The surface of bacterial holo-[acyl-carrier-protein] synthase that this binder covers is mostly β-sheet, made of a strand near the N terminus, a pair of strands near the C terminus and the loop joining that pair. Hydrophobic side chains lie across it, interspersed with serines and threonines.

The target sequence is: MSLATGIDITAIDRFIGKSVDAAFLERLLTDTERRECLALPNIDRQVAMRFAAKEAVMKALGTGWDKGVGWHDIEILRDSAALGVGCATLRVGLCGKARELAGNRSVLLSVSHTGAFAAAFVTMESC

The starting design, a 64-residue minibinder, is: NVDELDEEALEEALRIFRNIMIEIQAMAAEAGMSPETIREISQQGVSEFVELLSPLVRRRLRNQ

This is the structural model for those sequences.
């Protein structure tokens, strides 16, 4: 019943130039996320997907940067148990202020892309 | 030229939205959520997507 949702769509081209900027990557991504993205093809797409996912999480929390949720409070990583061929399934880890705001709610994440866009949709619901 | 880009971008946005909605509905079902909850997820997703696109639609009309 107390369902929260968030969506974000971003152009992958926003990250051309930024995805090679170490300071930008470190601000947006945890060390684990950065290593994972750099190990994959199309760094701009990988970064855009995680940006969209983090934005969607913040929207579902009903807050953003103004409530003390930092980019590193939300971690978007490949699911090693995923079965998708050619498609990485991404999962959400929350800590800090993001975890406090989410409480014990279950978090589902769907992320997808085209040649031009990355998009994410997040749901949060009480168990 | 611009009209083709705006229309192609809209079609891509609609396609990506459809894909993420299909995936999240399947995940919700696998997690044991009720059909009513899955319908609510879908309804909120459509509403938020429409809100997200409104500035883009207005911009496209102005550019024509």
């Amino acid at each position: 019943m107390s369902l929260a949702t968030g969506i974000d769509i971003t152009a992958i081209d926003r990250f051309i130039g930024k995805s090679v900027d170490a300071a930008f990557l470190e601000r947006l991504l945890t060390d684990t996320e950065r290593r994972e993205c750099l190990a994959l093809p199309n760094i701009d797409r990988q970064v855009a997907m995680r940006f969209a996912a983090k934005e969607a999480v913040m929207k579902a929390l009903g807050t953003g940067w103004d409530k003390g949720v930092g980019w590193h409070d939300i971690e978007i990583l490949r699911d090693s148990a995923a079965l998708g061929v050619g498609c990485a399934t991404l999962r959400v880890g929350l800590c800090g202020k993001a975890r406090e705001l989410a409480g014990n709610r279950s978090v589902l994440l769907s992320v997808s892309h085209t040649g031009a866009f990355a998009a994410a949709f997040v749901t949060m619901e009480s168990c | 030229n611009v009209d083709e880009l705006d229309e192609e971008a809209l079609e891509e946005a609609l396609r990506i939205f459809r894909n993420i909605m299909i995936e999240i509905q399947a995940m919700a079902a696998e997690a044991g959520m009720s059909p009513e909850t899955i319908r609510e997820i879908s309804q909120q997703g459509v509403s938020e997507f429409v809100e997200l696109l409104s500035p883009l639609v207005r911009r496209r009309l102005r550019n024509q």

All structures and binding changes described here are computational predictions, not experimental observations.

The binder lays two helices on the sheet. Helix 1 runs from the target's T114 and F117 across S110 and F121 to L108, while helix 2 follows the N-terminal stretch from L3 to I9. Each step makes one edit to the incumbent, the best binder so far.

The first step, A28G, removes the methyl group of a helix 1 alanine that just grazes the target's L108. Predicted affinity falls sharply, and the binder can no longer be placed with confidence. So slight a contact hardly explains this, but glycine's flexibility may weaken the helix.

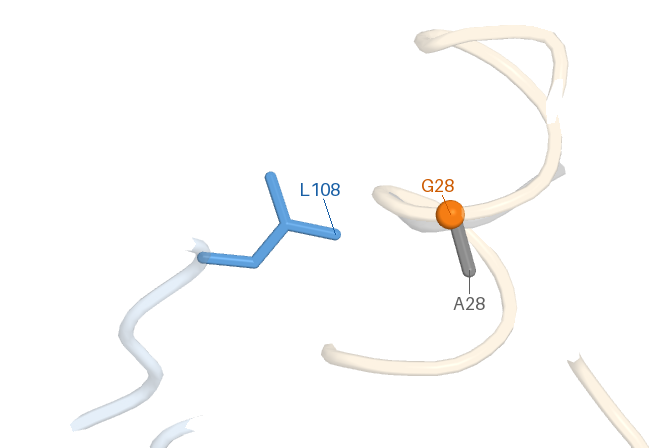
A28G is shown beside target L108, with the old side chain in gray, the new in orange and the target in blue. Each close-up shows one of several predicted models, with close polar atoms joined by dashes; the text goes by what most predictions agree on, which may be fewer bonds.

Earlier in helix 1, E12S shortens a glutamate that hydrogen-bonds to the target's T114 and lies against T114 and F117. The variant comes out behind in the prediction. Serine only brushes T114, probably lacking the reach to hold the loop, and the binder's I20 also loses contact with target I7.

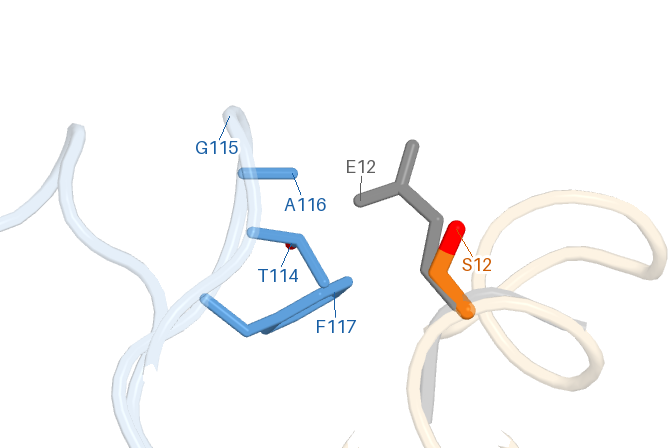
E12S is shown with target T114, G115, A116 and F117.

E12Y gives the same position an aromatic ring in place of the carboxylate bonded to target T114. This is expected to reduce affinity greatly, and no reliable binding mode emerges. Taken with serine, it suggests that a hydroxyl, on a small side chain or a large one, cannot reproduce glutamate's fit to this loop.

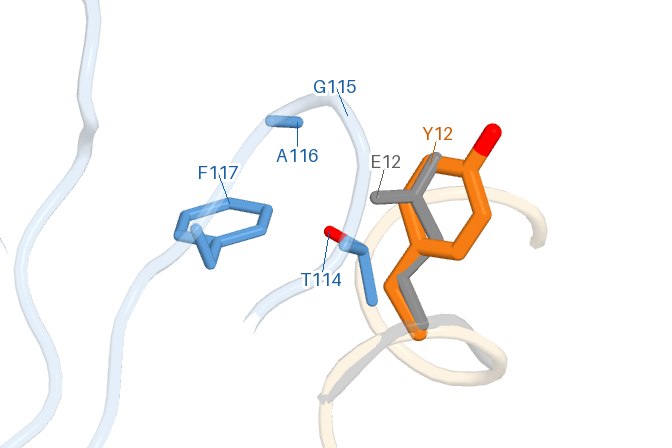
E12Y appears beside the target segment from T114 to F117.

A28Q puts a longer, polar side chain where alanine skims the target's L108. Predicted affinity falls. Glutamine makes only glancing contact with target L108 and T123, while the binder's M33, Q44 and F49 lose their respective contacts with target L108, L3 and I9. Accommodating the extra bulk may shift the binder on the sheet.

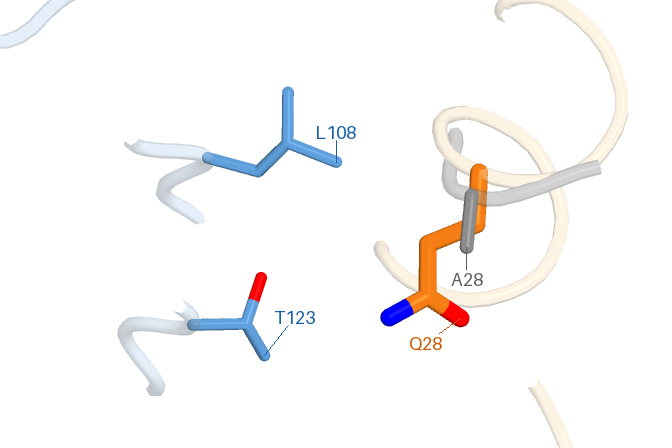
A28Q is drawn with target L108 and T123.

On helix 2, F49M replaces a ring that rests on the target's I7 and I9. The prediction is essentially unchanged, so the edit is not kept. Methionine only just reaches I7, but the binder's F17 picks up I9, which may compensate.

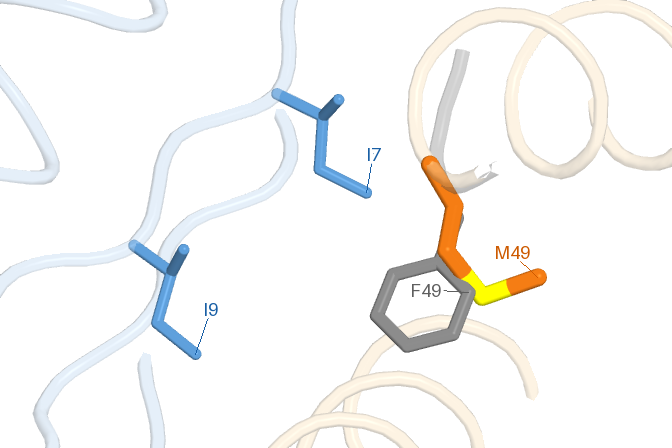
F49M is shown next to target I7 and I9.

Next door, E48I removes a glutamate that lies against target T5 and hydrogen-bonds both to it and to the backbone of I7. The edit is predicted to destabilize the complex severely, leaving its geometry uncertain. Isoleucine's side chain can make neither bond, so the likely cause is the loss of a polar anchor on this strand.

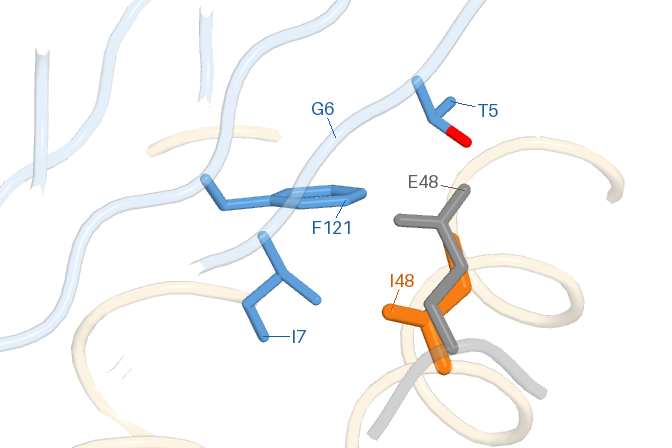
E48I is drawn with target T5, G6, I7 and F121.

I20D changes a helix 1 isoleucine that sits among the target's I7, S110, S112 and F121 and has a backbone hydrogen bond to S110. The variant comes out far behind in the prediction, with no trustworthy placement. Aspartate presumably gives up nonpolar packing and puts a charge where it would be poorly hydrated.

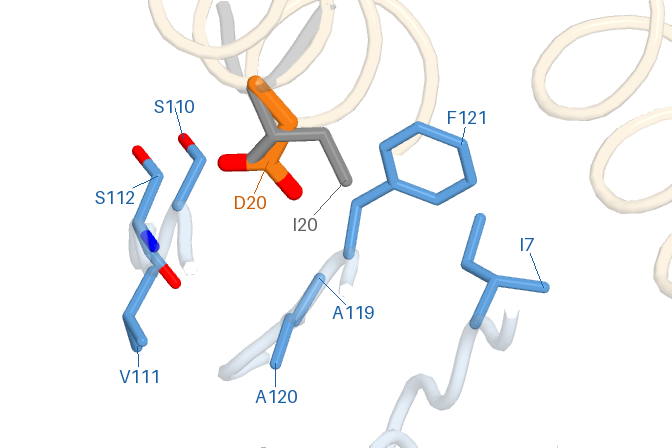
I20D, overlaid on the incumbent's pose, is shown with target residues including I7, S110, S112 and F121.

A28K swaps the alanine at the edge of target L108 for a long, positively charged residue. Predicted affinity drops steeply, and the binder's position becomes uncertain. With glycine, glutamine and lysine all behind, alanine seems to suit this site by being both small and favorable to a helix.

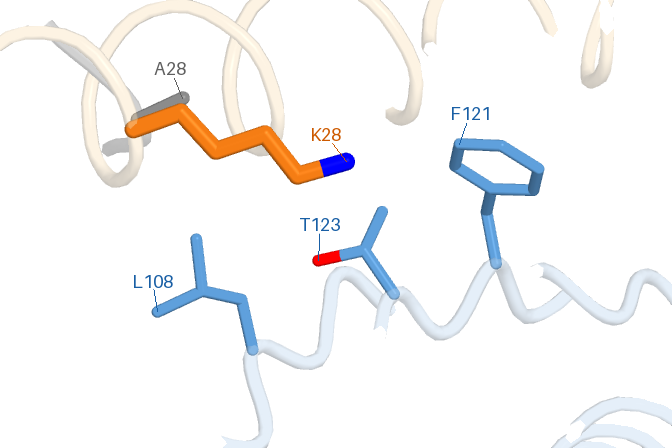
A28K is superimposed on the incumbent's pose near target L108, F121 and T123.

F49D puts a carboxylate in place of the ring covering target I7 and I9. A large loss of affinity is expected, and there is no dependable structure to inspect. Since methionine is tolerated, the requirement is probably for nonpolar character more than for aromaticity.

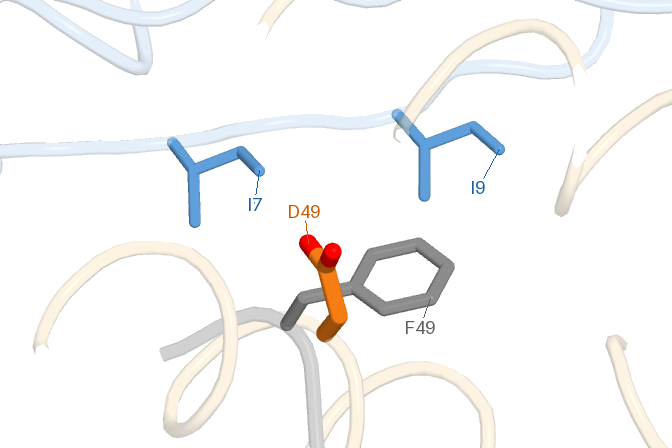
F49D appears with target I7 and I9.

I24V trims one carbon from a helix 1 isoleucine that spans the target's L108, L109, S110, F121 and T123. This is predicted to destabilize the complex. Valine retains only F121. The binder's L5 gains target F117, but its I20 loses target I7 and the backbone bond to S110, and its Q44 loses target L3. Valine appears too short to bridge these strands.

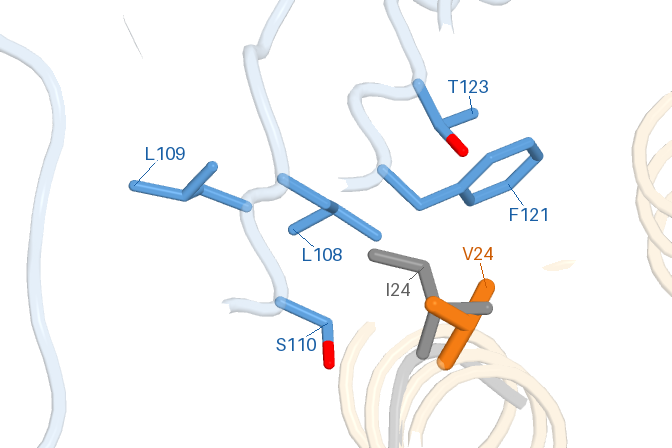
I24V is shown with target L108, L109, S110, F121 and T123.

E23F replaces a helix 1 glutamate that leans on the target's S110 and hydrogen-bonds to it. Predicted affinity holds about level, and the incumbent stays. The ring lightly touches target C87 and S110, while the binder's M27 trades target L109 for S110. The glutamate's hydrogen bond thus looks dispensable.

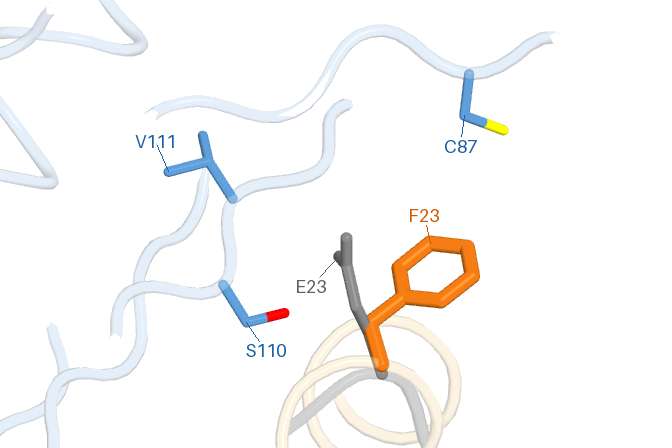
E23F is drawn beside target C87, S110 and V111.

On helix 2, E40V removes the charge from a residue resting against target L3. The variant draws roughly even in the prediction and is not carried forward. Valine keeps that contact, although the binder's Q44 loses its own with L3. Either side chain apparently offers the leucine enough nonpolar surface.

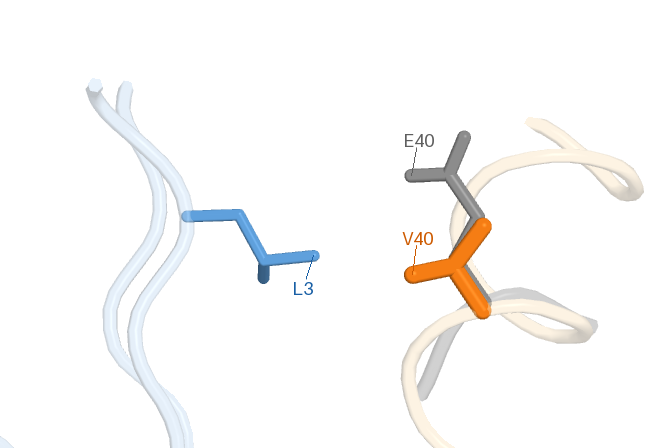
E40V is shown alongside target L3.

G45E adds a side chain where a helix 2 glycine passes just within reach of the target's F121. It is expected to reduce affinity drastically, and the complex takes no well-defined arrangement. The helix probably runs too close to the sheet here to admit a large, charged group.

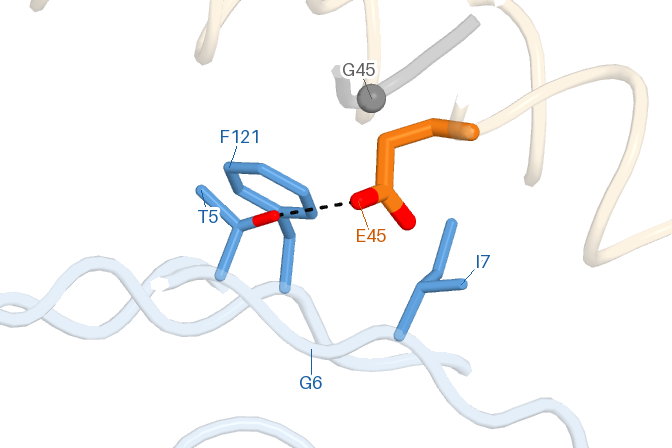
G45E appears with target T5, G6, I7 and F121.

Farther along helix 2, L52V shortens a leucine lying over target D8 and I9. Predicted affinity scarcely moves, and leucine stays. Valine grazes target I7 and I9, and the binder's L5 gains target F117, while its I16, I20 and Q44 lose target A118, I7 and L3, respectively. These shifts do not readily explain the even result.

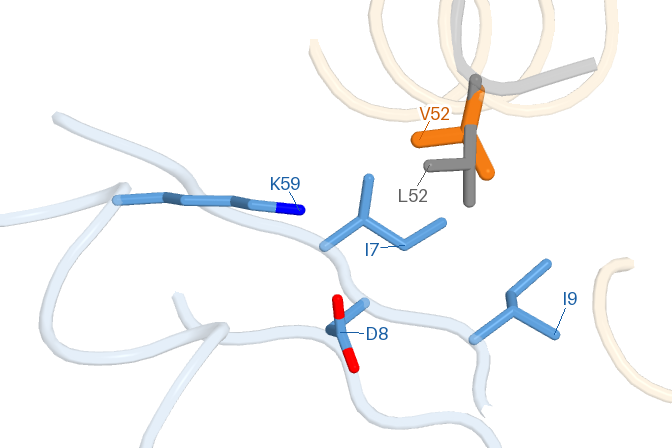
L52V is drawn with target I7, D8, I9 and K59.

M27W enlarges a helix 1 methionine that lies along the target's L108 and L109. The variant finishes far behind in the prediction and cannot be positioned reliably. A rigid indole may be unable to fit where a slender, flexible chain does.

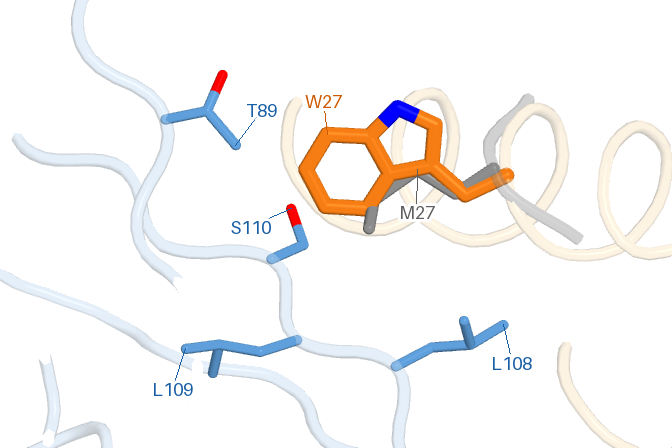
M27W is shown with target T89, L108, L109 and S110.

I41E alters the helix 2 isoleucine nestled among target L3, F121 and T123. The complex is predicted to be strongly destabilized, with no clear binding geometry. As at binder position 20, the probable cost is that of burying a carboxylate against a largely nonpolar patch.

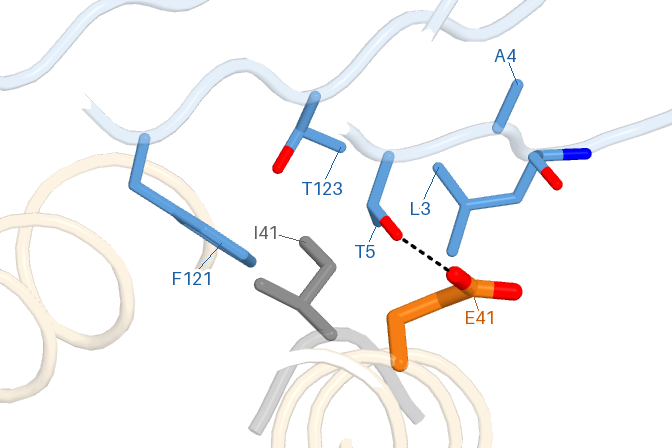
I41E appears among target L3, A4, T5, F121 and T123.

One turn along, Q44R replaces a glutamine that contacts the target's L3 and T5 and hydrogen-bonds to T5. Predicted affinity rises, and this variant displaces the starting design as the incumbent. Arginine still lies against both residues but now hydrogen-bonds to the backbone of L3. The gain could come from that bond, the longer chain or the positive charge.

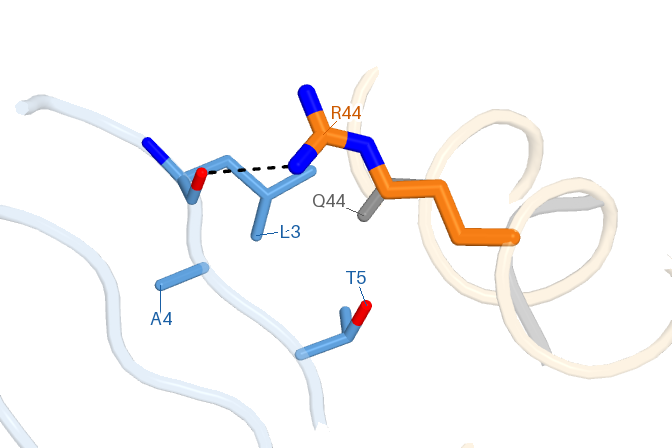
Q44R is drawn beside target L3, A4 and T5.

On this new incumbent, R44K exchanges the arginine that spans target L3 and T5 and bonds to the L3 backbone. The two are about tied in the prediction, so arginine is retained. Lysine keeps the packing without the hydrogen bond, while the binder's I20 gains target A119 and its E48 gains target G6. A long, positively charged side chain therefore seems to matter more than that particular bond.

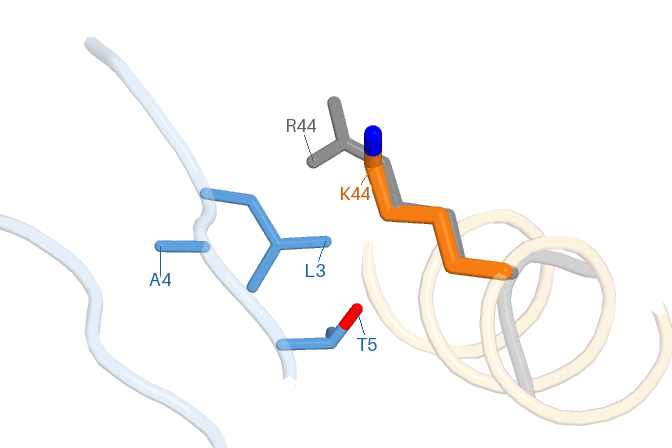
R44K is shown with target L3, A4 and T5.

With R44 in place, I24M substitutes an unbranched chain for the isoleucine on target L108, L109, S110, F121 and T123. The edit is expected to enhance affinity and is kept. Methionine holds all those contacts and adds target V122. The binder's I20 gains target V111, A119 and A120, although both it and F49 lose target I7. Given the valine result, greater reach at this position probably seats helix 1 more fully on the paired strands.

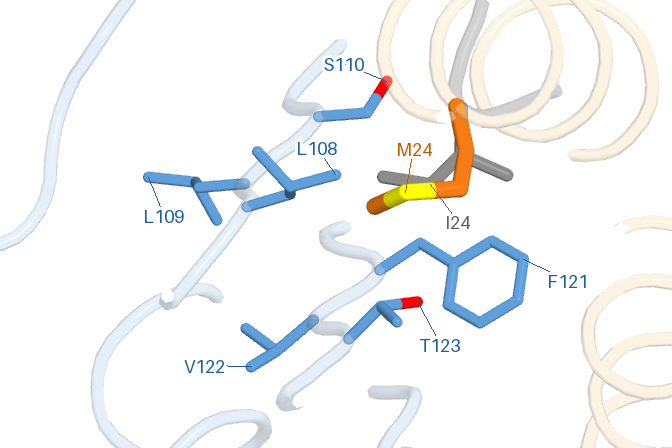
I24M is drawn with target L108, L109, S110, F121, V122 and T123.

The best design overall is I24M/Q44R, which comes out far ahead of the start in the prediction and has a confidently modelled interface.

Its sequence is: NVDELDEEALEEALRIFRNIMIEMQAMAAEAGMSPETIREISQRGVSEFVELLSPLVRRRLRNQ

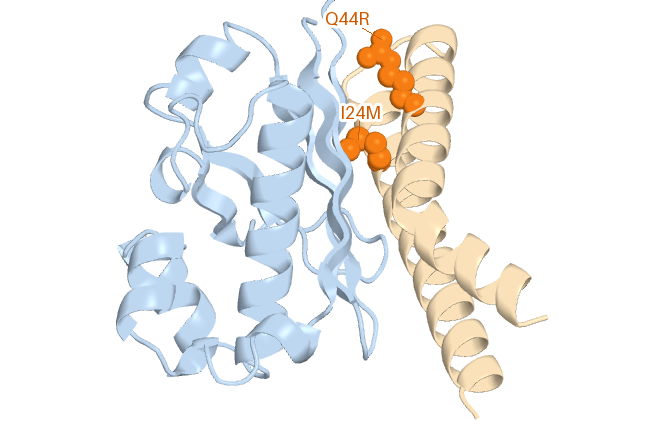
The whole final complex is shown with the target in pale blue, the binder in pale orange and the binder's M24 and R44 side chains as orange spheres.

Against this target, the predictions favor a hydrophobic center with polar anchors around it. Binder positions 20, 24 and 41 carry that center, surrounding the target's F121, and call for nonpolar side chains, with methionine preferred to isoleucine and isoleucine to valine at 24. The binder's I16, F17 and M21 extend the patch, though no edit tests them. The favored anchors are glutamate at 12, for the target's T114 loop, and glutamate at 48, for target T5 and the I7 backbone. Position 44 does better with arginine or lysine lying along target L3 and T5.

Binder positions 23, 40 and 52 each accept the one substitution tried, and 49 takes phenylalanine or methionine. The predictions favor keeping alanine at 28, glycine at 45 and a flexible methionine at 27. The changes they argue against are acidic residues at 20, 41, 45 or 49, bulky rings at 12 or 27, shrinking or lengthening residue 28, and giving up either anchoring glutamate.